Researcher: What kind of surface does this nanobody cover on its target, a bacterial MoaF-like domain-containing protein?

The target sequence is MATKATSPLDAGQVMEINFQPFTPRITVHSEHELTVEIVSGDNVGFSDTVEYEAVKIRDNLVLLSWQEHIGSTIVHVLDFYSMEANTVVTPAKGGVMRLKGRIENH

The starting nanobody is EVQLVESGGGLVQPGRSLTLSCAASGSIVTDYLMGWYRQAPGKQRELVAAIIDAGGNYADSVKGRFTISRDNAKNSIYLQMNSLRPEDTALYYCARMKDVLEPVDYWGQGTQVTVSS

Structure prediction before any mutation:
């Protein structure tokens, strides 16, 4: 996969992923940039505008990744057929986190 | 065990500045994400600023006005709050966590900041 491939995410697209007990909101600005904002849970108020990569693995299955300025690497497998996300977070320090959530498009 | 003790709160007029301090004991702050949170009356507690290394992340409502910093020799973090507004009135908490996608490990007791004419 070349980095030149068209992103499967569209500018202006907004999605929330409900992981319980917290929900990030993702706002796509371009083929390269999105903002993640925590809209529920302990960390409401966190916001970061990051460079992302997204790859269409197959129909309705997207691999979405970015690194946050606090150093965490975020990888989402987004299944838009089932509306489920499987997410791996690697903090700058500490162990790996594995989360499952429901995708809520706007 | 781990204790986080906030200080520096008070009553100030709009437009003024305050510096909050958080001293940690029983744990080393360098290996954790440290943050400042606030809770206004009747509202949900929210993250205001977070720091892990030299960089900070800020809530949109405080960007450009607040600065988080860390002094590893004193095992402390600070929040410099400039251009204070009445809507900044809240109980401010220091906290420790592994990441913003995990629950907070330890909370401080809080220090009150009141911004009023």
């Amino acid at each position: 996969m070349a980095t030149k491939a068209t992103s499967p995410l569209d500018a202006g697209q907004v999605m929330e992923i409900n992981f319980q007990p917290f929900t990030p909101r993702i706002t796509v600005h371009s083929e390269h940039e999105l903002t993640v904002e925590i809209v529920s849970g302990d960390n409401v108020g966190f916001s970061d505008t990051v460079e992302y990569e997204a790859v269409k693995i197959r129909d309705n299955l997207v691999l979405l990744s970015w690194q946050e300025h606090i150093g965490s690497t975020i990888v989402h497998v987004l299944d838009f057929y089932s509306m489920e996300a499987n997410t791996v977070v690697t903090p700058a320090k500490g162990g790996v986190m594995r989360l499952k959530g429901r995708i809520e498009n706007h | 065990e781990v204790q986080l003790v906030e200080s520096g709160g008070g009553l100030v007029q709009p437009g003024r500045s305050l510096t909050l301090s958080c001293a940690a004991s029983g744990s080393i702050v360098t290996d954790y994400l440290m943050g400042w949170y606030r809770q206004a009356p009747g509202k949900q507690r929210e993250l205001v600023a977070a720091i892990i290394d030299a960089g900070g992340n800020y809530a949109d409502s405080v960007k450009g006005r607040f600065t988080i910093s860390r002094d590893n020799a004193k095992n402390s973090i600070y929040l410099q709050m400039n251009s204070l507004r009445p809507e900044d009135t809240a109980l401010y908490y220091c906290a420790r966590m592994k990441d913003v996608l995990e629950p907070v490990d330890y909370w401080g007791q809080g220090t009150q900041v009141t911004v009023s004419s």

Modeller: The site spans several strands and neighbouring loops, mixing hydrophobic side chains with polar and charged ones. Every structure and binding effect here is computed, not measured. Numbering runs sequentially along each chain, without an antibody scheme, and each variant is built on and compared with the current lead, the best design so far.

Researcher: Take V104Y, in the binder's CDR3 loop. In which direction does binding move, if any?

Modeller: The starting design has no reliable pose, so V104 has no contacts to assign. Predicted binding moves downward. The variant with the larger, aromatic tyrosine cannot be placed reliably either, leaving the loss unexplained. The start remains the current lead.

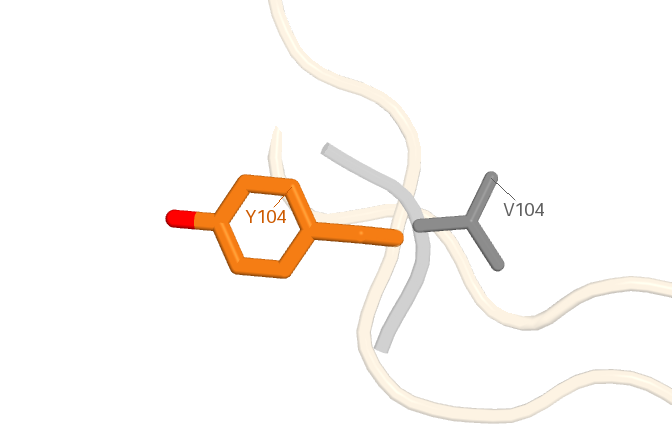
V104Y, with the old binder laid onto the new pose, the old side chain gray and the new one orange; target residues, blue in close-ups, are too distant to appear. Only one of the repeated predictions is pictured each time, with dashes for its possible hydrogen bonds; only those that persist from model to model count as bonds in the text.

Researcher: D31G removes an acidic side chain from CDR1, again with no known partner. Gain, loss, or wash?

Modeller: A predicted loss. Glycine may loosen the loop, but the pose is still uncertain and offers no contacts to support that. D31 stays.

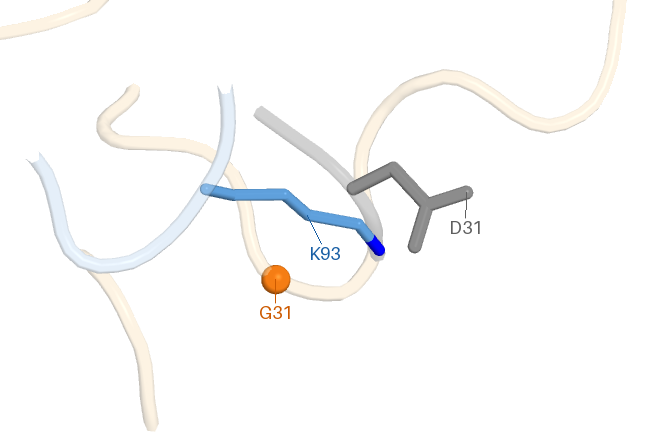
D31G, shown with target K93.

Researcher: Is the binder worse with T30S in CDR1 and E102T in CDR3, neither starting from a defined contact?

Modeller: No, it is predicted to bind about the same. A pose does emerge: S30 makes a backbone hydrogen bond to target K93, while T102 makes one to target N43 and rests against target M97. Those contacts bring no clear advantage, so neither mutation is kept.

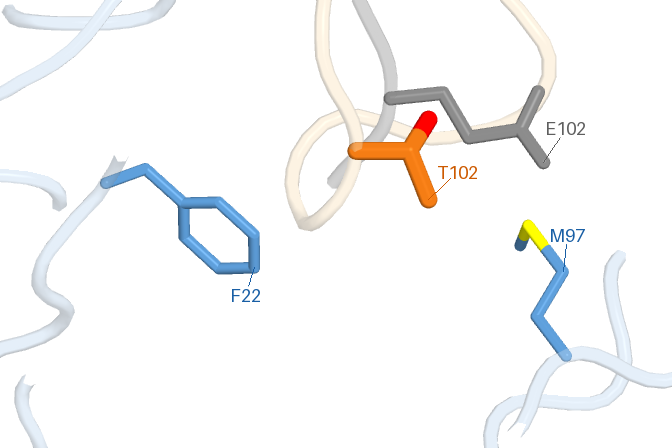
E102T, shown with target F22 and M97.

Researcher: Any binding penalty from D31R, which reverses the charge of that unplaced CDR1 aspartate?

Modeller: Yes, a computed penalty, with no dependable pose to explain it. Since glycine and arginine both do worse, aspartate may contribute something here. The start is still the current lead.

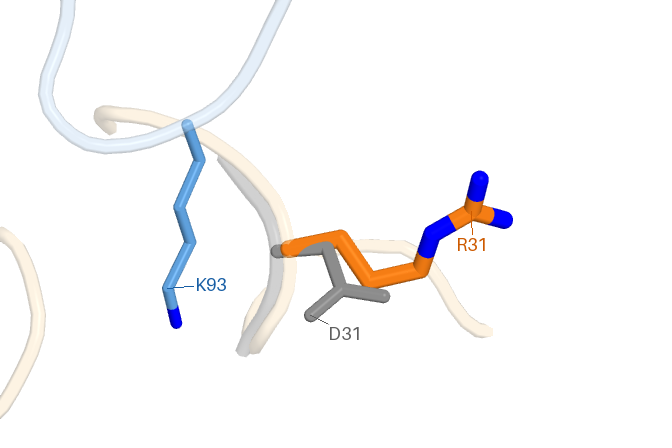
D31R, shown with target K93.

Researcher: Which way does binding go when T30S is paired with V104P?

Modeller: Neither old residue has an assignable contact. Predicted binding goes sharply upward. S30 makes its backbone hydrogen bond to target K93, and P104 just grazes target N43. Proline restricts the backbone and might hold CDR3 in a suitable shape. The earlier neutral pairing with T30S hints that proline matters, but neither mutation is tested alone. Both enter the current lead.

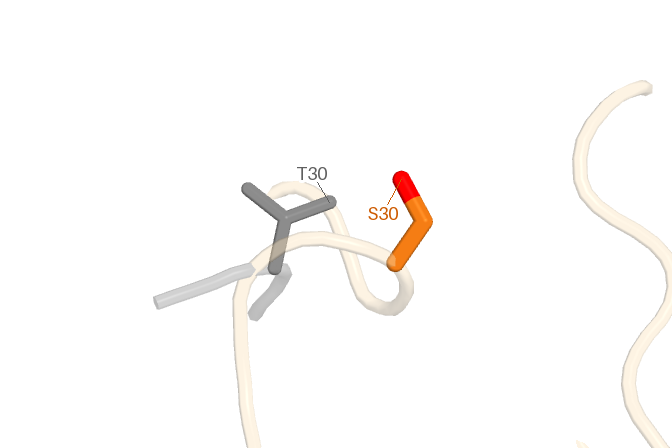
T30S, with no target residue near enough to draw.

Researcher: A quick check on G56I in CDR2, where glycine only brushes target H69: gain, loss, or wash?

Modeller: A modelled gain. I56 lightly touches target H69 and I70, hardly enough to explain it. A branched side chain may steady the loop where glycine leaves it flexible. G56I is carried forward.

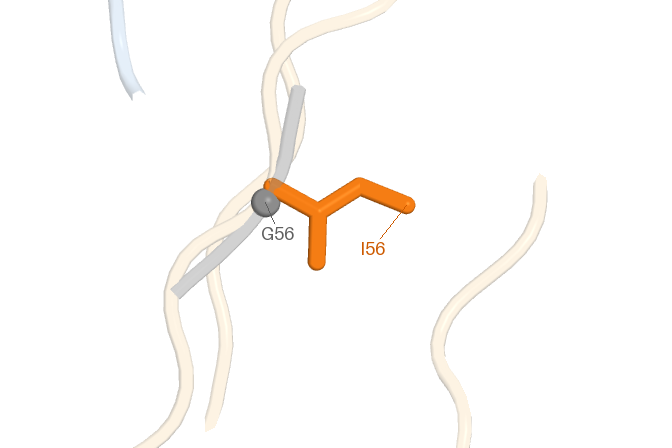
G56I, with no target residue within drawing distance.

Researcher: Is the binder worse after L33Q and V100L together?

Modeller: In CDR1, L33 lies against target I70. In CDR3, V100 nestles among target I38, F46 and I70, with a backbone hydrogen bond to target N43. And yes, predicted binding is far worse, with no reliable pose left. Making one residue polar while enlarging the other may spoil the fit on this hydrophobic patch, though their effects cannot be separated here. Both are dropped.

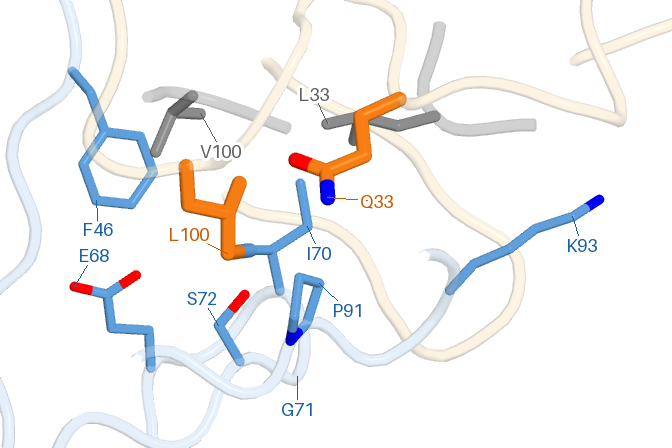
V100L and L33Q, with target residues including F46, I70 and K93.

Researcher: G55 in CDR2 only skims target H69. Does G55H carry a penalty?

Modeller: Yes, a large predicted one. H55 presses against target D48 and H69, and the interface rearranges. Binder Y32 gains packing with target K93, as do binder L33 and A50 with target F46. But binder I52 leaves target K93, and target V44 loses both its packing with framework Q44 and its backbone-to-backbone hydrogen bond with framework L47. The likely cost of accommodating histidine is a poorer seat for the framework. G55 stays.

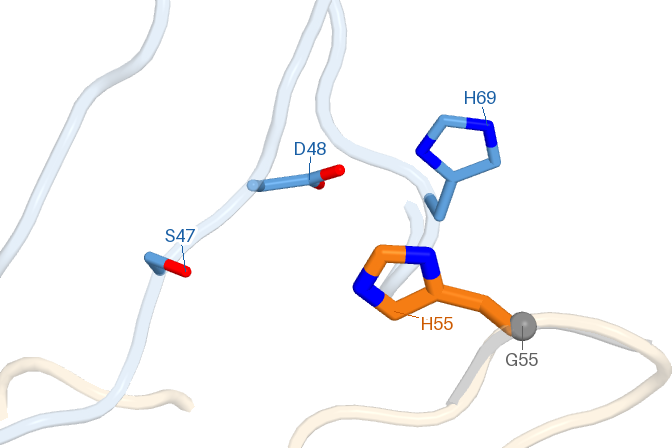
G55H, with the old binder laid onto the new pose, beside target S47, D48 and H69.

Researcher: What is the direction for S30D with P103Y?

Modeller: Binder S30 has the backbone hydrogen bond to target K93, and P103 in CDR3 sits against target D42. Computed binding goes steeply downward. D30 scarcely reaches that lysine despite its opposite charge, Y103 still meets target D42, and binder V100 loses target I38. Either the missing hydrogen bond or a CDR3 loosened by losing proline could be responsible. The current lead stands.

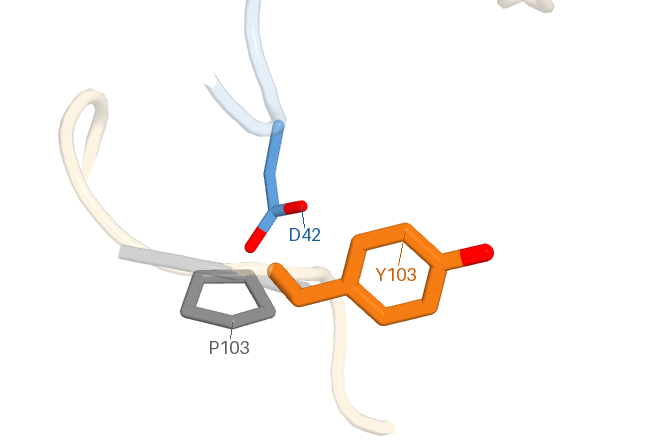
P103Y, shown with target D42.

Researcher: I56T with E102T: gain, loss, or wash?

Modeller: Binder I56 grazes target H69 and I70, while binder E102 has a backbone hydrogen bond to target N43 and leans on target M97. The prediction is a wash. T56 keeps the light contacts, and T102 keeps the bond but loses the methionine. Binder D99 shifts from target P91 to M97, and binder V100 loses target I38. Threonine branches like isoleucine, and a backbone bond needs no particular side chain, which may explain the tolerance. Neither mutation is adopted.

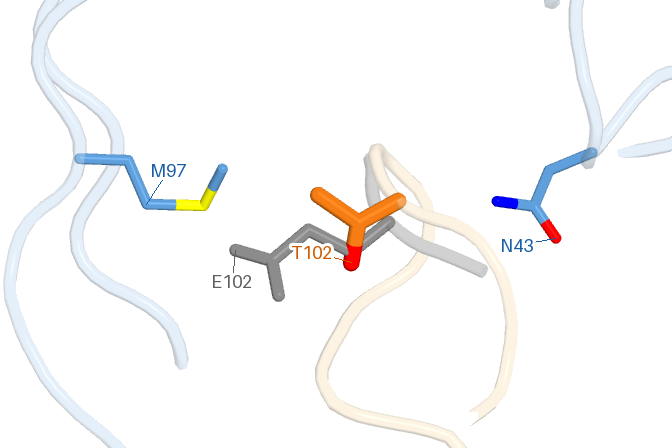
E102T, shown with target N43 and M97.

Researcher: Y32 in CDR1 makes only glancing contact with target K93. Is Y32D a worse binder than the current lead?

Modeller: No, it is expected to bind about the same. Binder D32 and D31 both form salt bridges with target K93, but binder I52 loses that lysine and binder D99 loses target P91. Salt bridges often barely repay the cost of shedding water, and the lost packing may cancel any benefit. Y32 stays.

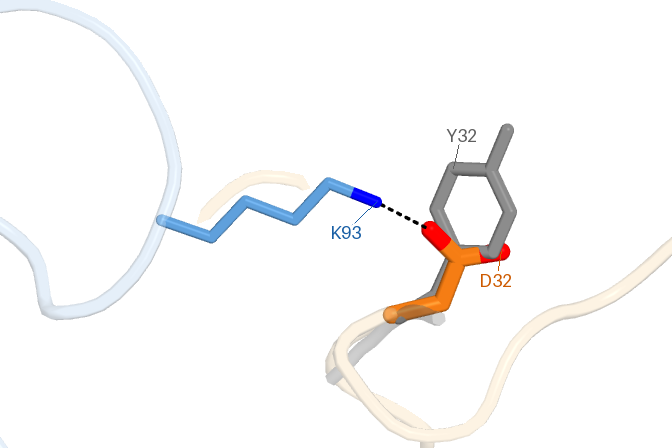
Y32D, shown with target K93.

Researcher: L101 in CDR3 lies against target F22, V89 and M97, all hydrophobic. Any penalty from L101R?

Modeller: None; it is a large predicted bonus. R101 keeps those partners, reaches target I74 and L99, and forms a salt bridge with target E68. Elsewhere, binder Y37, I52 and D99 gain packing with target N43, A92 and M97, respectively. A site with an acid beside its hydrophobic residues may prefer a polar-ended side chain to leucine, though this does not establish which new contacts matter. L101R joins the current lead.

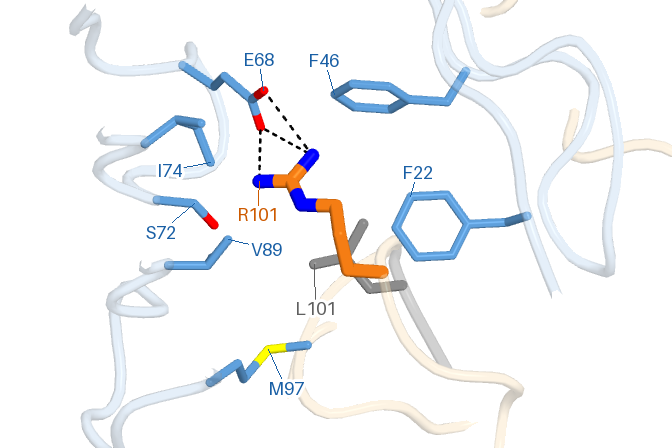
L101R, with target residues including F22, E68, I74, V89 and M97.

Researcher: E102D shortens the binder residue that touches target M97 and bonds through the backbone to target N43. Does binding move up or down?

Modeller: Neither, in the prediction. D102 preserves both contacts and the charge, so the extra length of glutamate seems unnecessary. The current lead keeps E102.

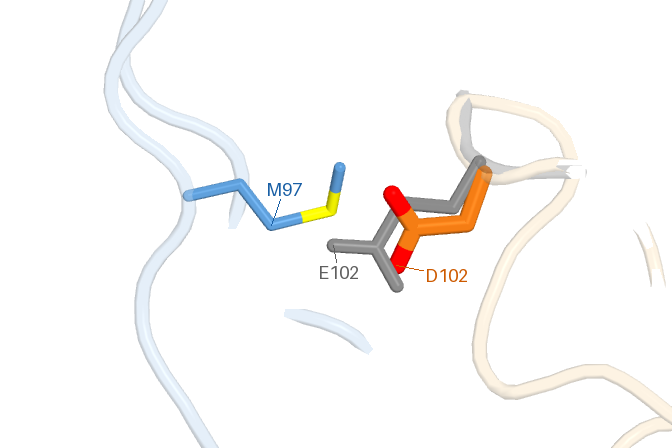
E102D, shown with target M97.

Researcher: R101S replaces the arginine that spans the hydrophobic patch and pairs with target E68. Gain, loss, or wash?

Modeller: A computed wash. S101 touches only target F22 and M97, binder I52 loses target A92, and binder D99 sits near the like charge of target E68. The contacts do not explain why so little changes. Arginine's salt bridge and reach appear dispensable, and perhaps its advantage over leucine lies in a polarity that serine shares. R101 stays.

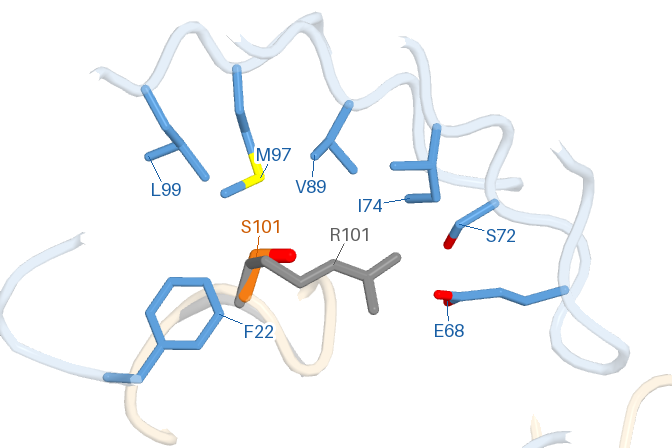
R101S, with target residues including F22, E68 and M97.

Researcher: Is the binder worse with V100L alone?

Modeller: Binder V100 now fits against target I38, N43, F46 and I70, with its backbone hydrogen bond to that asparagine. Yes, it is predicted to bind worse. L100 retains the bond, but its packing narrows to target F46 and I70. Framework L47 gains contact with target N43, yet both it and binder Q44 lose their holds on target V44, and binder S30 loses its bond to target K93. The longer leucine probably nudges the whole nanobody out of position. V100 is retained.

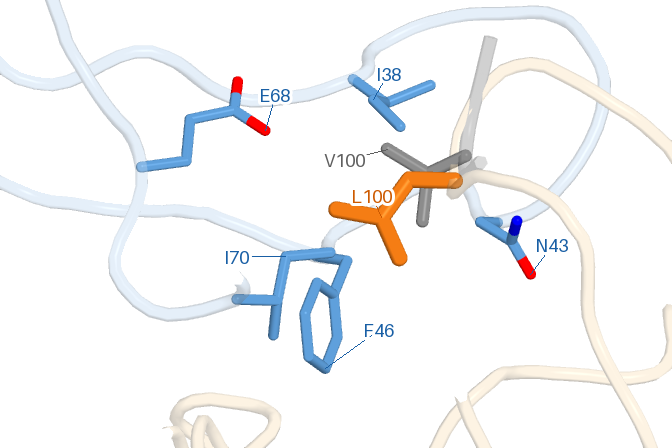
V100L, shown with target I38, N43, F46, E68 and I70.

Researcher: Any penalty when V100L comes with N57K?

Modeller: Binder V100 starts as just described, and N57 in CDR2 rests on target F46 and hydrogen-bonds to the backbone of target S47. Yes, the modelled penalty is large. K57 keeps those contacts and adds target I70 and a salt bridge with target D48. L100 keeps its backbone bond but packs only against target F46. The framework again loses its holds on target V44, along with the hydrogen bond from binder Q44 to the backbone of target G41. The new charge pair apparently cannot offset the disturbed fit, though N57K alone is untested. Neither is kept.

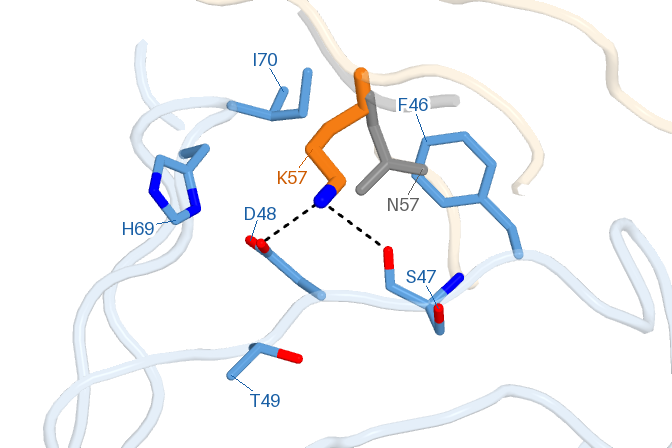
N57K, with target residues including F46, S47, D48 and I70.

Researcher: Which direction for L33D with I52V?

Modeller: Binder L33 touches target I70, and I52 in CDR2 touches target I70, A92 and K93. There is no clear change in predicted binding. D33 trades its packing for a salt bridge with target K93, while V52 keeps only target I70, which binder A54 now also meets. The backbone bond to the lysine passes from binder S30 to D31. Framework Y37 loses its packing with target N43, and framework Q44 its bond to target G41. Gains and losses plausibly balance, and the current lead is unchanged.

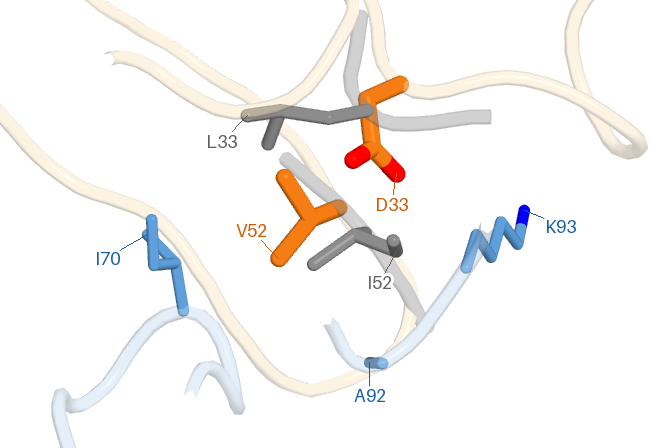
I52V and L33D, shown with target I70, A92 and K93.

Researcher: Which design ranks best overall?

Modeller: The one carrying T30S, G56I, L101R and V104P. It has a confidently modelled interface and is predicted to bind far better than the start.

Its sequence is EVQLVESGGGLVQPGRSLTLSCAASGSIVSDYLMGWYRQAPGKQRELVAAIIDAGINYADSVKGRFTISRDNAKNSIYLQMNSLRPEDTALYYCARMKDVREPPDYWGQGTQVTVSS

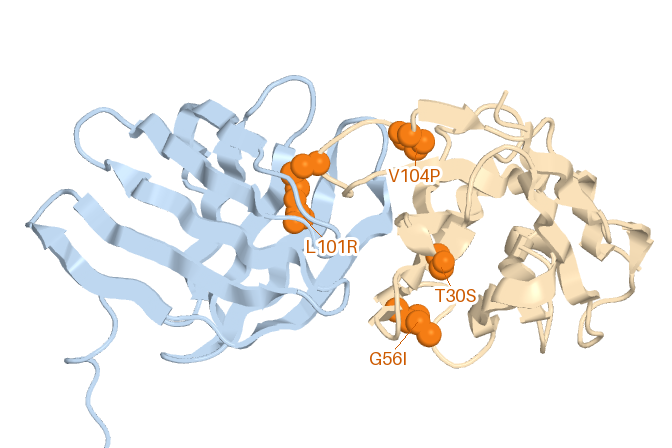
The final complex, with the target pale blue, the binder pale orange and the side chains that differ from the start as orange spheres.

Researcher: What does this target want from a binder?

Modeller: The predictions favor a CDR3 fitted closely to the hydrophobic strands. That means compact valine at binder position 100, against target I38, F46 and I70, and arginine or serine in preference to leucine at 101, near target F22 and M97. Binder position 102 keeps its backbone bond to target N43 with several side chains. The binder's prolines at 103 and 104 and serine at 30 are favored, though only on evidence from paired mutations. In CDR2, the preference is for glycine at 55 and a branched residue at 56.

Around that core, binder D53 pairs with target K93, binder N57 and D99 hydrogen-bond to target S47 and S72, and framework Y37, Q44 and L47 hold the target stretch from G41 to F46. The predictions argue against extra bulk at binder positions 55 and 100, which accompanies a loss of framework contacts, and against counting on an added salt bridge to strengthen binding by itself.